The target is a bacterial PilZ domain-containing protein: MAYTGPERRRYPRIDGRFVVSYRLLDDENNVDVTQTKNLSIGGLLFTTNRPFEVGSNIALEIRLPYDRSPIMLICKVVDSREITKNLIYDTRVKFIATDKRHIKTLSQTVDFYLKKGDTK

The starting binder is a nanobody: EVQLQASGGGLVQAGGSLRLSCAASGSVYSLGISAWYRQSPGKERELVAKSSNLETEIADSVKGRFTISNDAAKNTVDLQMNSLKPEDTAVYYCNAWVLFKGRFRMPIKNVWGQGTQVTVSS

Predicted starting complex, target first:
């Protein structure tokens, strides 16, 4: 069953630590590297060392285990929450633009980890 | 080097239609966030429509008349303009946050196309 209308149905999320590089879309010089906490085909949660304003656009590259090339994404911040004062933030984004070839890789990765969790 | 090429402008009578097209050249993965802007003489450039995978924004002045669409296979973004009015007369510009192939880290850049004139006669 295909998901139509993201507001009405959320995509399944997997727990996983995948390496990401990220920057504000408008700030080409400040690229940081970190890890995700979870991932879906519609968004991800990742650890940042600073907060981000809701609605901000982030350029992001994620490295998945089944692809040698990183997946490039443009995202919008939906939440950025302080976990450790002035040090660690949980930043959640939704994907708003991605390469068409990368949709399949994202879907395959999510499906793999969902099945892995199901066999327990 | 990535360039955006806008086309499809021209002269049309009020009530008519035009389709503008914007195509990327160069080593491009996709047109991420794409937009059409317009500028009339003596006025500031204004957003007409913006599109990404998940979101579409249309200026109030053209809602119901203009439609933005993307063709991922061709790396184009089009503006279908229906029920044209003389006040739609302007130079139309496309803009995109383009995802590049085979560049350094985070190869995403904002690129403007050259303008295309739309003239709507009364």
């Amino acid at each position: 069953m295909a998901y139509t209308g993201p507001e009405r149905r959320r995509y399944p999320r997997i727990d996983g630590r995948f390496v990401v590089s990220y920057r504000l879309l408008d700030d080409e010089n400040n690229v940081d590297v970190t890890q995700t906490k979870n991932l879906s085909i519609g968004g991800l949660l990742f650890t940042t060392n600073r907060p981000f304003e809701v609605g901000s656009n982030i350029a992001l590259e994620i490295r998945l285990p089944y692809d040698r090339s990183p997946i490039m994404l443009i995202c919008k911040v939906v939440d950025s929450r302080e976990i450790t004062k002035n040090l660690i933030y949980d930043t959640r984004v939704k994907f708003i633009a991605t390469d068409k070839r990368h949709i399949k890789t994202l879907s395959q990765t999510v499906d793999f980890y969902l099945k892995k969790g199901d066999t327990k | 080097e990535v360039q955006l090429q806008a086309s499809g402008g021209g002269l049309v009578q009020a009530g008519g239609s035009l389709r503008l097209s914007c195509a990327a050249s160069g080593s491009v993965y996709s047109l991420g966030i794409s937009a059409w802007y317009r500028q009339s003489p003596g006025k500031e450039r204004e957003l007409v429509a913006k599109s990404s995978n998940l979101e579409t924004e249309i200026a109030d002045s053209v809602k119901g008349r203009f439609t933005i669409s993307n063709d991922a296979a061709k790396n184009t973004v089009d503006l279908q303009m229906n029920s044209l009015k003389p006040e739609d007369t302007a130079v139309y510009y496309c803009n995109a946050w383009v995802l590049f192939k085979g560049r350094f880290r985070m190869p995403i850049k904002n690129v403007w196309g050259q303008g295309t004139q739309v003239t709507v006669s009364s």

Residues are numbered sequentially along each chain, not by an antibody scheme. The site spans target strands bearing Ser21 to Arg23, Ala59 to Glu61, Met72, Ile74 and Phe95 to Thr98, plus neighbouring loops and a helix carrying Arg101. The nanobody's CDR2 lies beside target Ile96, CDR1 reaches toward Asp99, and CDR3 extends across to Arg23.

Nothing here is measured in a lab: every structure and outcome is a computed prediction. Each mutant is compared with the template, the best design so far, which is initially the starting nanobody.

## Mutant 1: Y29H

Y29H in CDR1 ranks about level with the template. Tyr29 rests against target Met72, Asp99 and Arg101, whereas histidine makes a hydrogen bond to Asp99, and binder Ile108 picks up contact with Met72. The new interactions may offset the lost aromatic surface. Tyr29 stays.

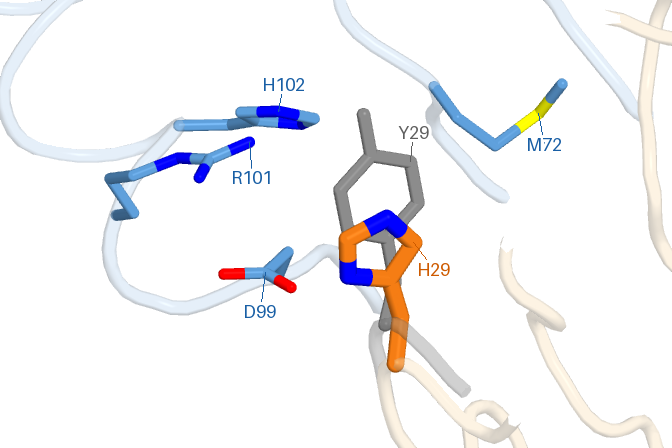
Y29H near target Met72, Asp99, Arg101 and His102, with the old side chain gray, the new one orange and target residues blue. In every panel, a dashed line is a polar contact in that particular model; the text goes by what most predictions agree on, which may be fewer bonds.

## Mutant 2: M106Q

M106Q in CDR3 is predicted to bind worse. Met106 nestles among target Ser21, Tyr22, Arg23, Val31, Ala59, Leu60 and Glu61, with backbone hydrogen bonds to Arg23 and Glu61. Glutamine keeps only the bond to Arg23, and binder Ile108 loses its own bond to that residue. Although similar in length, a polar amide probably cannot settle where the flexible, nonpolar methionine does. Met106 is retained.

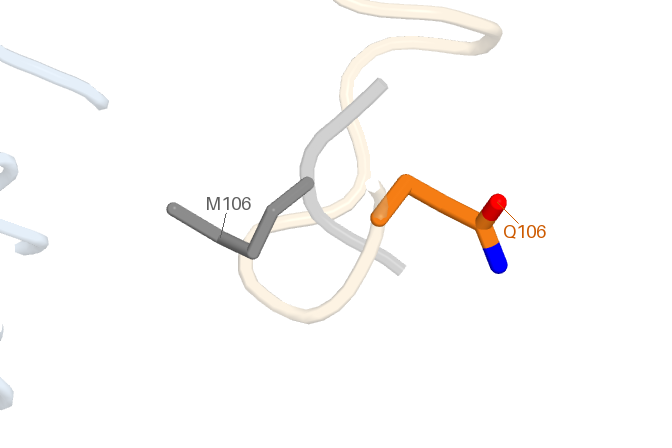
M106Q, with the old binder laid onto the new pose and no target residue close enough to be drawn.

## Mutant 3: R105M

With R105M, also in CDR3, predicted affinity is essentially unchanged. Arginine only grazes target Val31 and Glu61, and methionine brushes the same residues plus Ser21. The positive charge seems to contribute little despite the nearby glutamate. The template keeps Arg105.

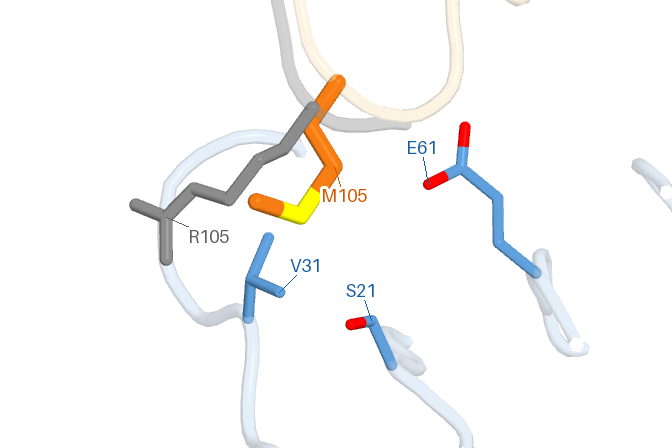
R105M beside target Ser21, Val31 and Glu61.

## Mutant 4: S52H

S52H in CDR2 comes out far behind in the prediction. Ser52 sits against target Ile96 and hydrogen-bonds to its backbone. With histidine, the nanobody cannot be placed reliably, so there are no new contacts to read. A ring may be unable to reproduce the close approach of a small hydroxyl. Ser52 remains.

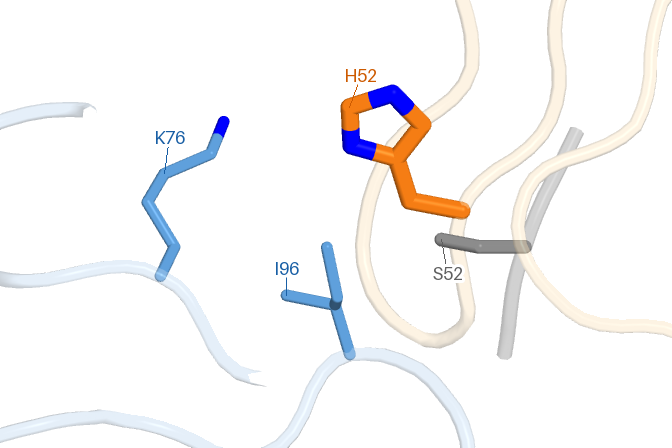
S52H with target Lys76 and Ile96.

## Mutant 5: E55I

E55I in CDR2 is predicted to bind better. Glu55 forms salt bridges with target Lys76 and Lys94, which isoleucine gives up to lean on Ile96. Elsewhere, binder Tyr29 gains a hydrogen bond to target Arg101, and binder Ile108 meets Met72. Exposed salt bridges often yield little because water competes for the charges, so covering a hydrophobic side chain may be worth more. This mutant becomes the template.

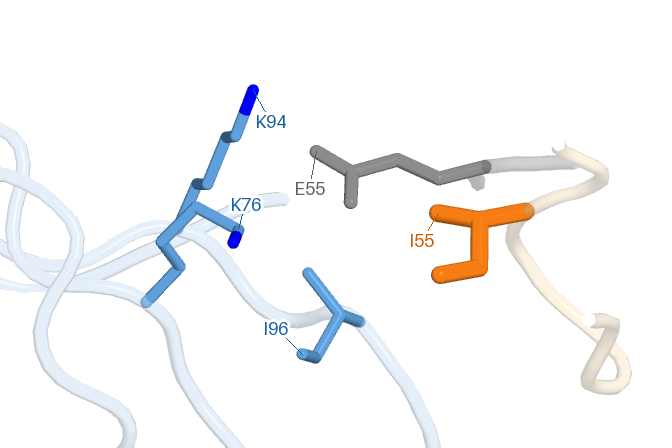
E55I with target Lys76, Lys94 and Ile96.

## Mutant 6: P107A

P107A in CDR3 ranks far lower. Pro107 touches target Met72, while alanine holds no stable contact. The neighbouring binder Met106 also loses target Ser21, Tyr22 and its backbone bond to Arg23. A new salt bridge from binder Arg105 to Glu61 and contact from binder Ile108 to Leu25 do not compensate. Proline restricts the backbone, so it likely holds the loop in a shape that seats Met106. It stays.

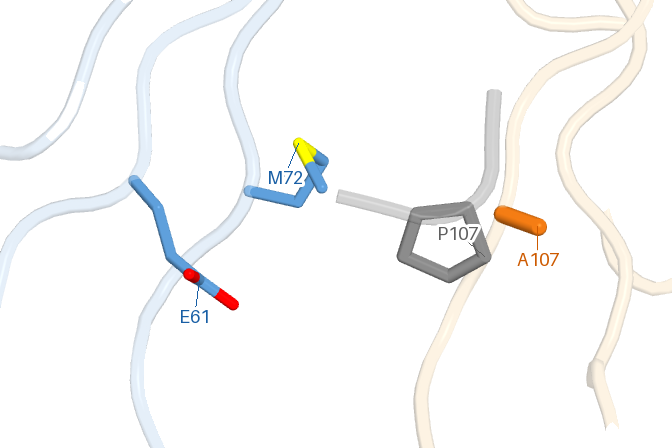
P107A near target Glu61 and Met72.

## Mutant 7: L54I

Predicted affinity is higher with L54I in CDR2. Leucine and isoleucine both lie against target Phe95, Ile96 and Ala97, so the contacts do not explain the gain. Branching closer to the backbone may fit this surface better or steady the local conformation. The template now carries L54I/E55I.

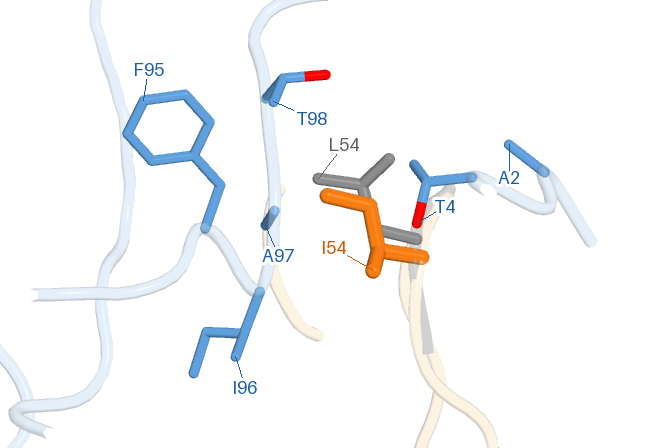
L54I with target Phe95, Ile96, Ala97 and Thr98.

## Mutant 8: N53G

N53G in CDR2 is predicted to bind much worse. In the current template, Asn53 hydrogen-bonds to both the backbone and the side chain of target Thr98. Glycine merely skims Thr98 and Lys100. Removing the amide removes those bonds, and the added flexibility may loosen the loop too. Asn53 is kept.

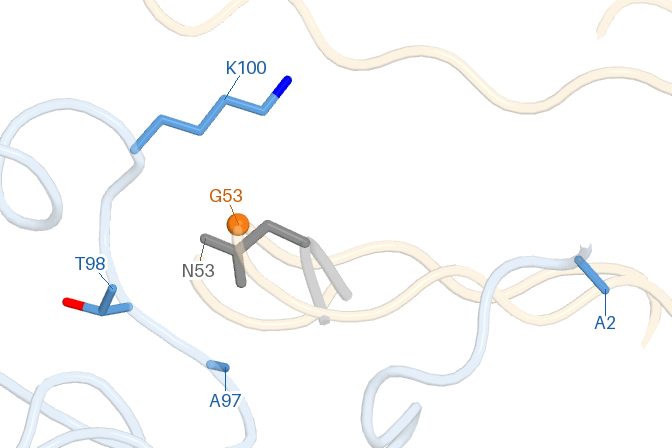
N53G near target Ala97, Thr98 and Lys100.

## Mutant 9: S52G

S52G falls far behind in the prediction. Ser52 now rests on target Ala97 while still bonding to the Ile96 backbone, and with glycine the modelled binding position is too uncertain to interpret. Since both a larger and a smaller residue fare badly, bulk alone is an unlikely explanation. The serine's well-placed hydrogen bond probably matters, and Ser52 stays.

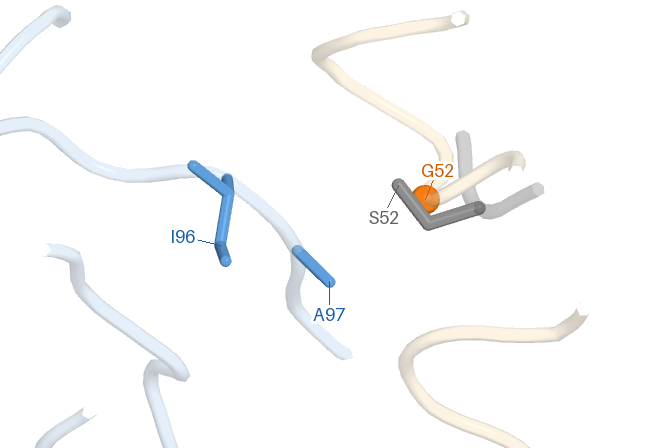
S52G beside target Ile96 and Ala97.

## Mutant 10: K109R

K109R in CDR3 makes no real difference to the ranking. Lysine and arginine each make only glancing contact with target Glu28. Exchanging one long, positive side chain for another at the rim of the site gives the target little new to engage. Lys109 remains.

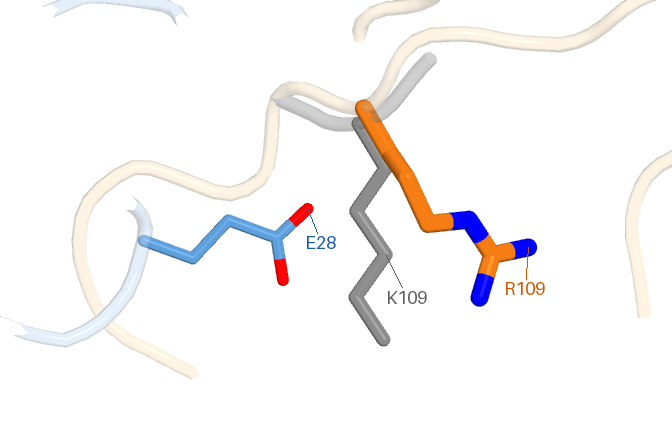
K109R near target Glu28.

## Mutant 11: N53M

N53M ranks lower than the template. Methionine trades the hydrogen bonds to target Thr98 for packing against Thr98 and Ile103. Binder Tyr29 and Ser30 gain contacts with Met72 and Asp99 respectively, while binder Ile54 loses Ala97 and Ile108 loses Met72. The setback is smaller than with glycine, suggesting that filling the space helps but does not replace the polar pairing. Asn53 is retained.

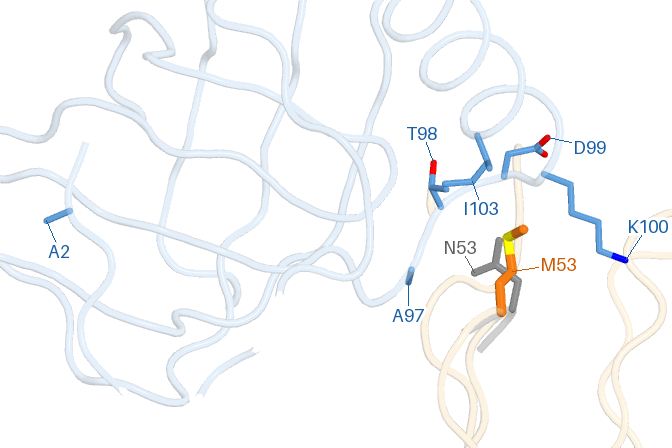
N53M with target Thr98, Asp99, Lys100 and Ile103.

## Mutant 12: I54Y

For I54Y, predicted affinity is lower. Tyrosine keeps isoleucine's contacts with target Phe95, Ile96 and Ala97, extends to Ile41 and Ile103, and hydrogen-bonds to the Ile41 backbone. Binder Tyr29 gains a bond to target His102, while binder Ile108 leaves Met72. These mostly added contacts do not account for the drop, though the large ring might shift the nanobody from its preferred seat. Ile54 stays.

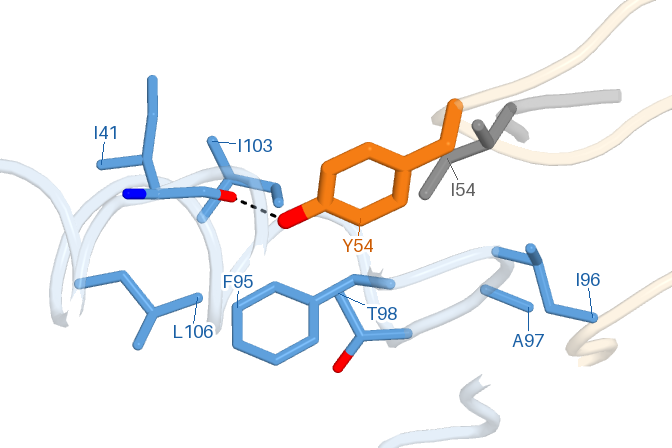
I54Y among target Ile41, Phe95, Ile96, Ala97 and Ile103.

## Mutant 13: I54V

I54V is predicted to bind about as well as the template. The shorter valine keeps target Ile96 and Ala97 but no longer reaches Phe95, and binder Arg105 gains a hydrogen bond to Ser21. Valine shares isoleucine's branching at the beta carbon, which leucine and tyrosine lack, so that shape may matter more than reach. The template keeps Ile54.

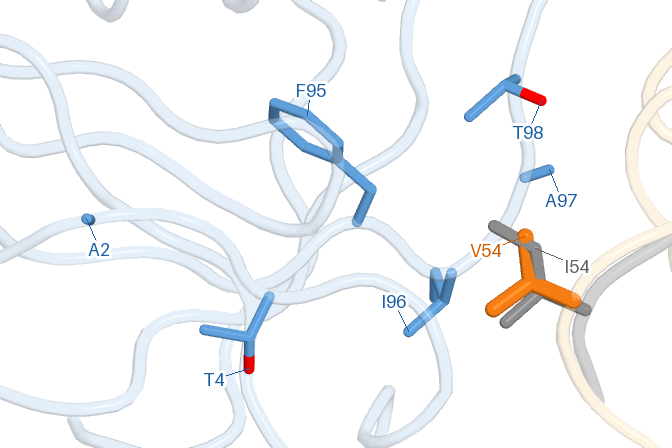
I54V with target Phe95, Ile96, Ala97 and Thr98.

## Mutant 14: G32L

G32L in CDR1 comes out ahead in the prediction. Glycine has only faint contact with target Ile74 and Ala97, whereas leucine fits against Ile74, Thr98 and Asp99. Binder Trp97 also gains Ile74 while losing Asp26. Leucine appears to fill an empty space and extend the nonpolar cover over Ile74. The new template is G32L/L54I/E55I.

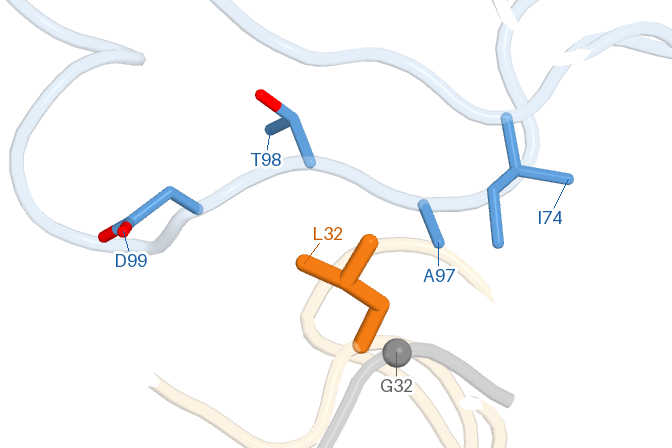
G32L with target Ile74, Ala97, Thr98 and Asp99.

## Mutant 15: L99P

L99P in CDR3 is predicted to bind worse. Binder Leu99 lies against target Met72, and proline keeps no lasting contact. Other CDR3 residues let go as well: Trp97 of target Ile74, Met106 of Met72, and Lys109 of Glu28. Proline lacks a backbone NH and restricts the chain's angles, so it may distort the loop as well as remove a hydrophobic contact. Leu99 remains.

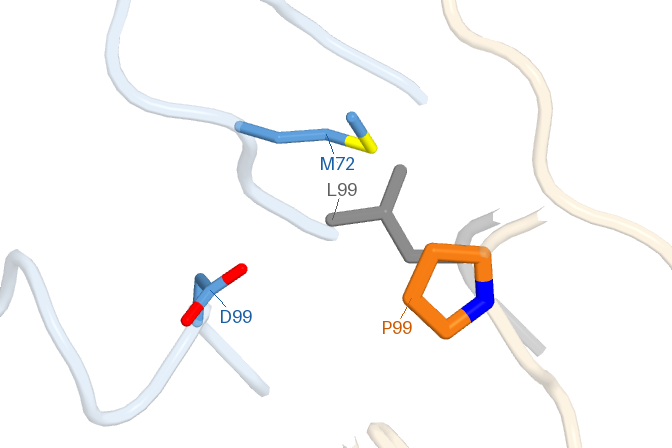
L99P near target Met72 and Asp99.

## Mutant 16: Y29D

Y29D ranks neither higher nor lower to any clear degree. Tyr29 lies along target Arg101 and hydrogen-bonds to it, while aspartate forms a salt bridge with the same residue. Together with the histidine result, this suggests a position where different polar interactions serve about equally. Tyr29 is kept.

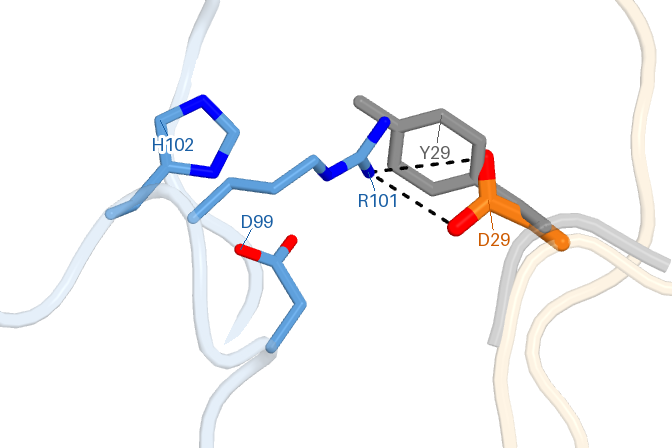
Y29D with target Asp99, Arg101 and His102.

## Mutant 17: L32Q

L32Q comes out behind in the prediction. Glutamine still touches target Ile74 but loses leucine's contacts with Thr98 and Asp99, and forms no hydrogen bond with the target in return. Having a side chain here is apparently not enough, and leucine's nonpolar, branched shape seems to suit the space better. Leu32 stays.

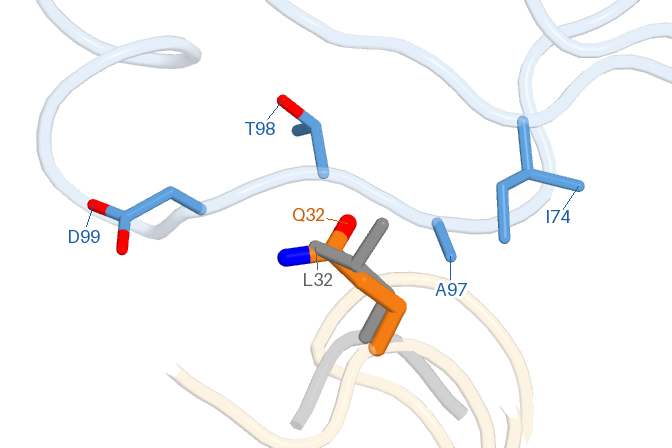
L32Q with target Ile74, Ala97, Thr98 and Asp99.

## The resulting design

The best design carries G32L/L54I/E55I. It is predicted to bind far better than the starting nanobody, and its interface is modelled with confidence.

Its sequence is: EVQLQASGGGLVQAGGSLRLSCAASGSVYSLLISAWYRQSPGKERELVAKSSNIITEIADSVKGRFTISNDAAKNTVDLQMNSLKPEDTAVYYCNAWVLFKGRFRMPIKNVWGQGTQVTVSS

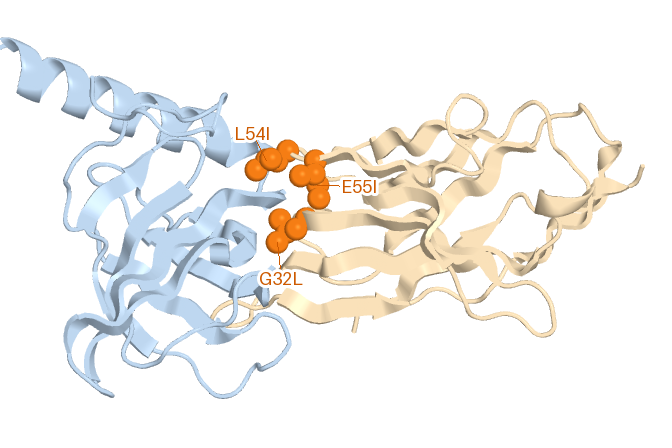
The whole final complex, with the target pale blue, the binder pale orange and the side chains that differ from the start as orange spheres.

Against this target, the predictions favor hydrophobic coverage around a few precise hydrogen bonds. On the binder, that means leucine at 32 over target Ile74, isoleucine or valine at 54 beside Ile96 and Ala97, and isoleucine at 55 against Ile96, even at the cost of salt bridges. Next to these, the predictions favor keeping Ser52 and Asn53, which bond to the backbone of target Ile96 and Thr98.

In CDR3, they favor Met106 seated among the target strands, Pro107 apparently shaping the loop, and Leu99 against target Met72. Binder Ile33, Trp97 and Ile108 also surround target Ile74, though their importance is untested. Binder positions 29, 105 and 109 tolerate the substitutions tried, with no predicted gain.

The changes to avoid, going by the predictions, are glutamine at the hydrophobic positions 32 and 106, a bulky ring at 52 or 54, loss of the hydrogen-bonding side chains at 52 and 53, and disturbing CDR3 by removing the proline at 107 or adding one at 99.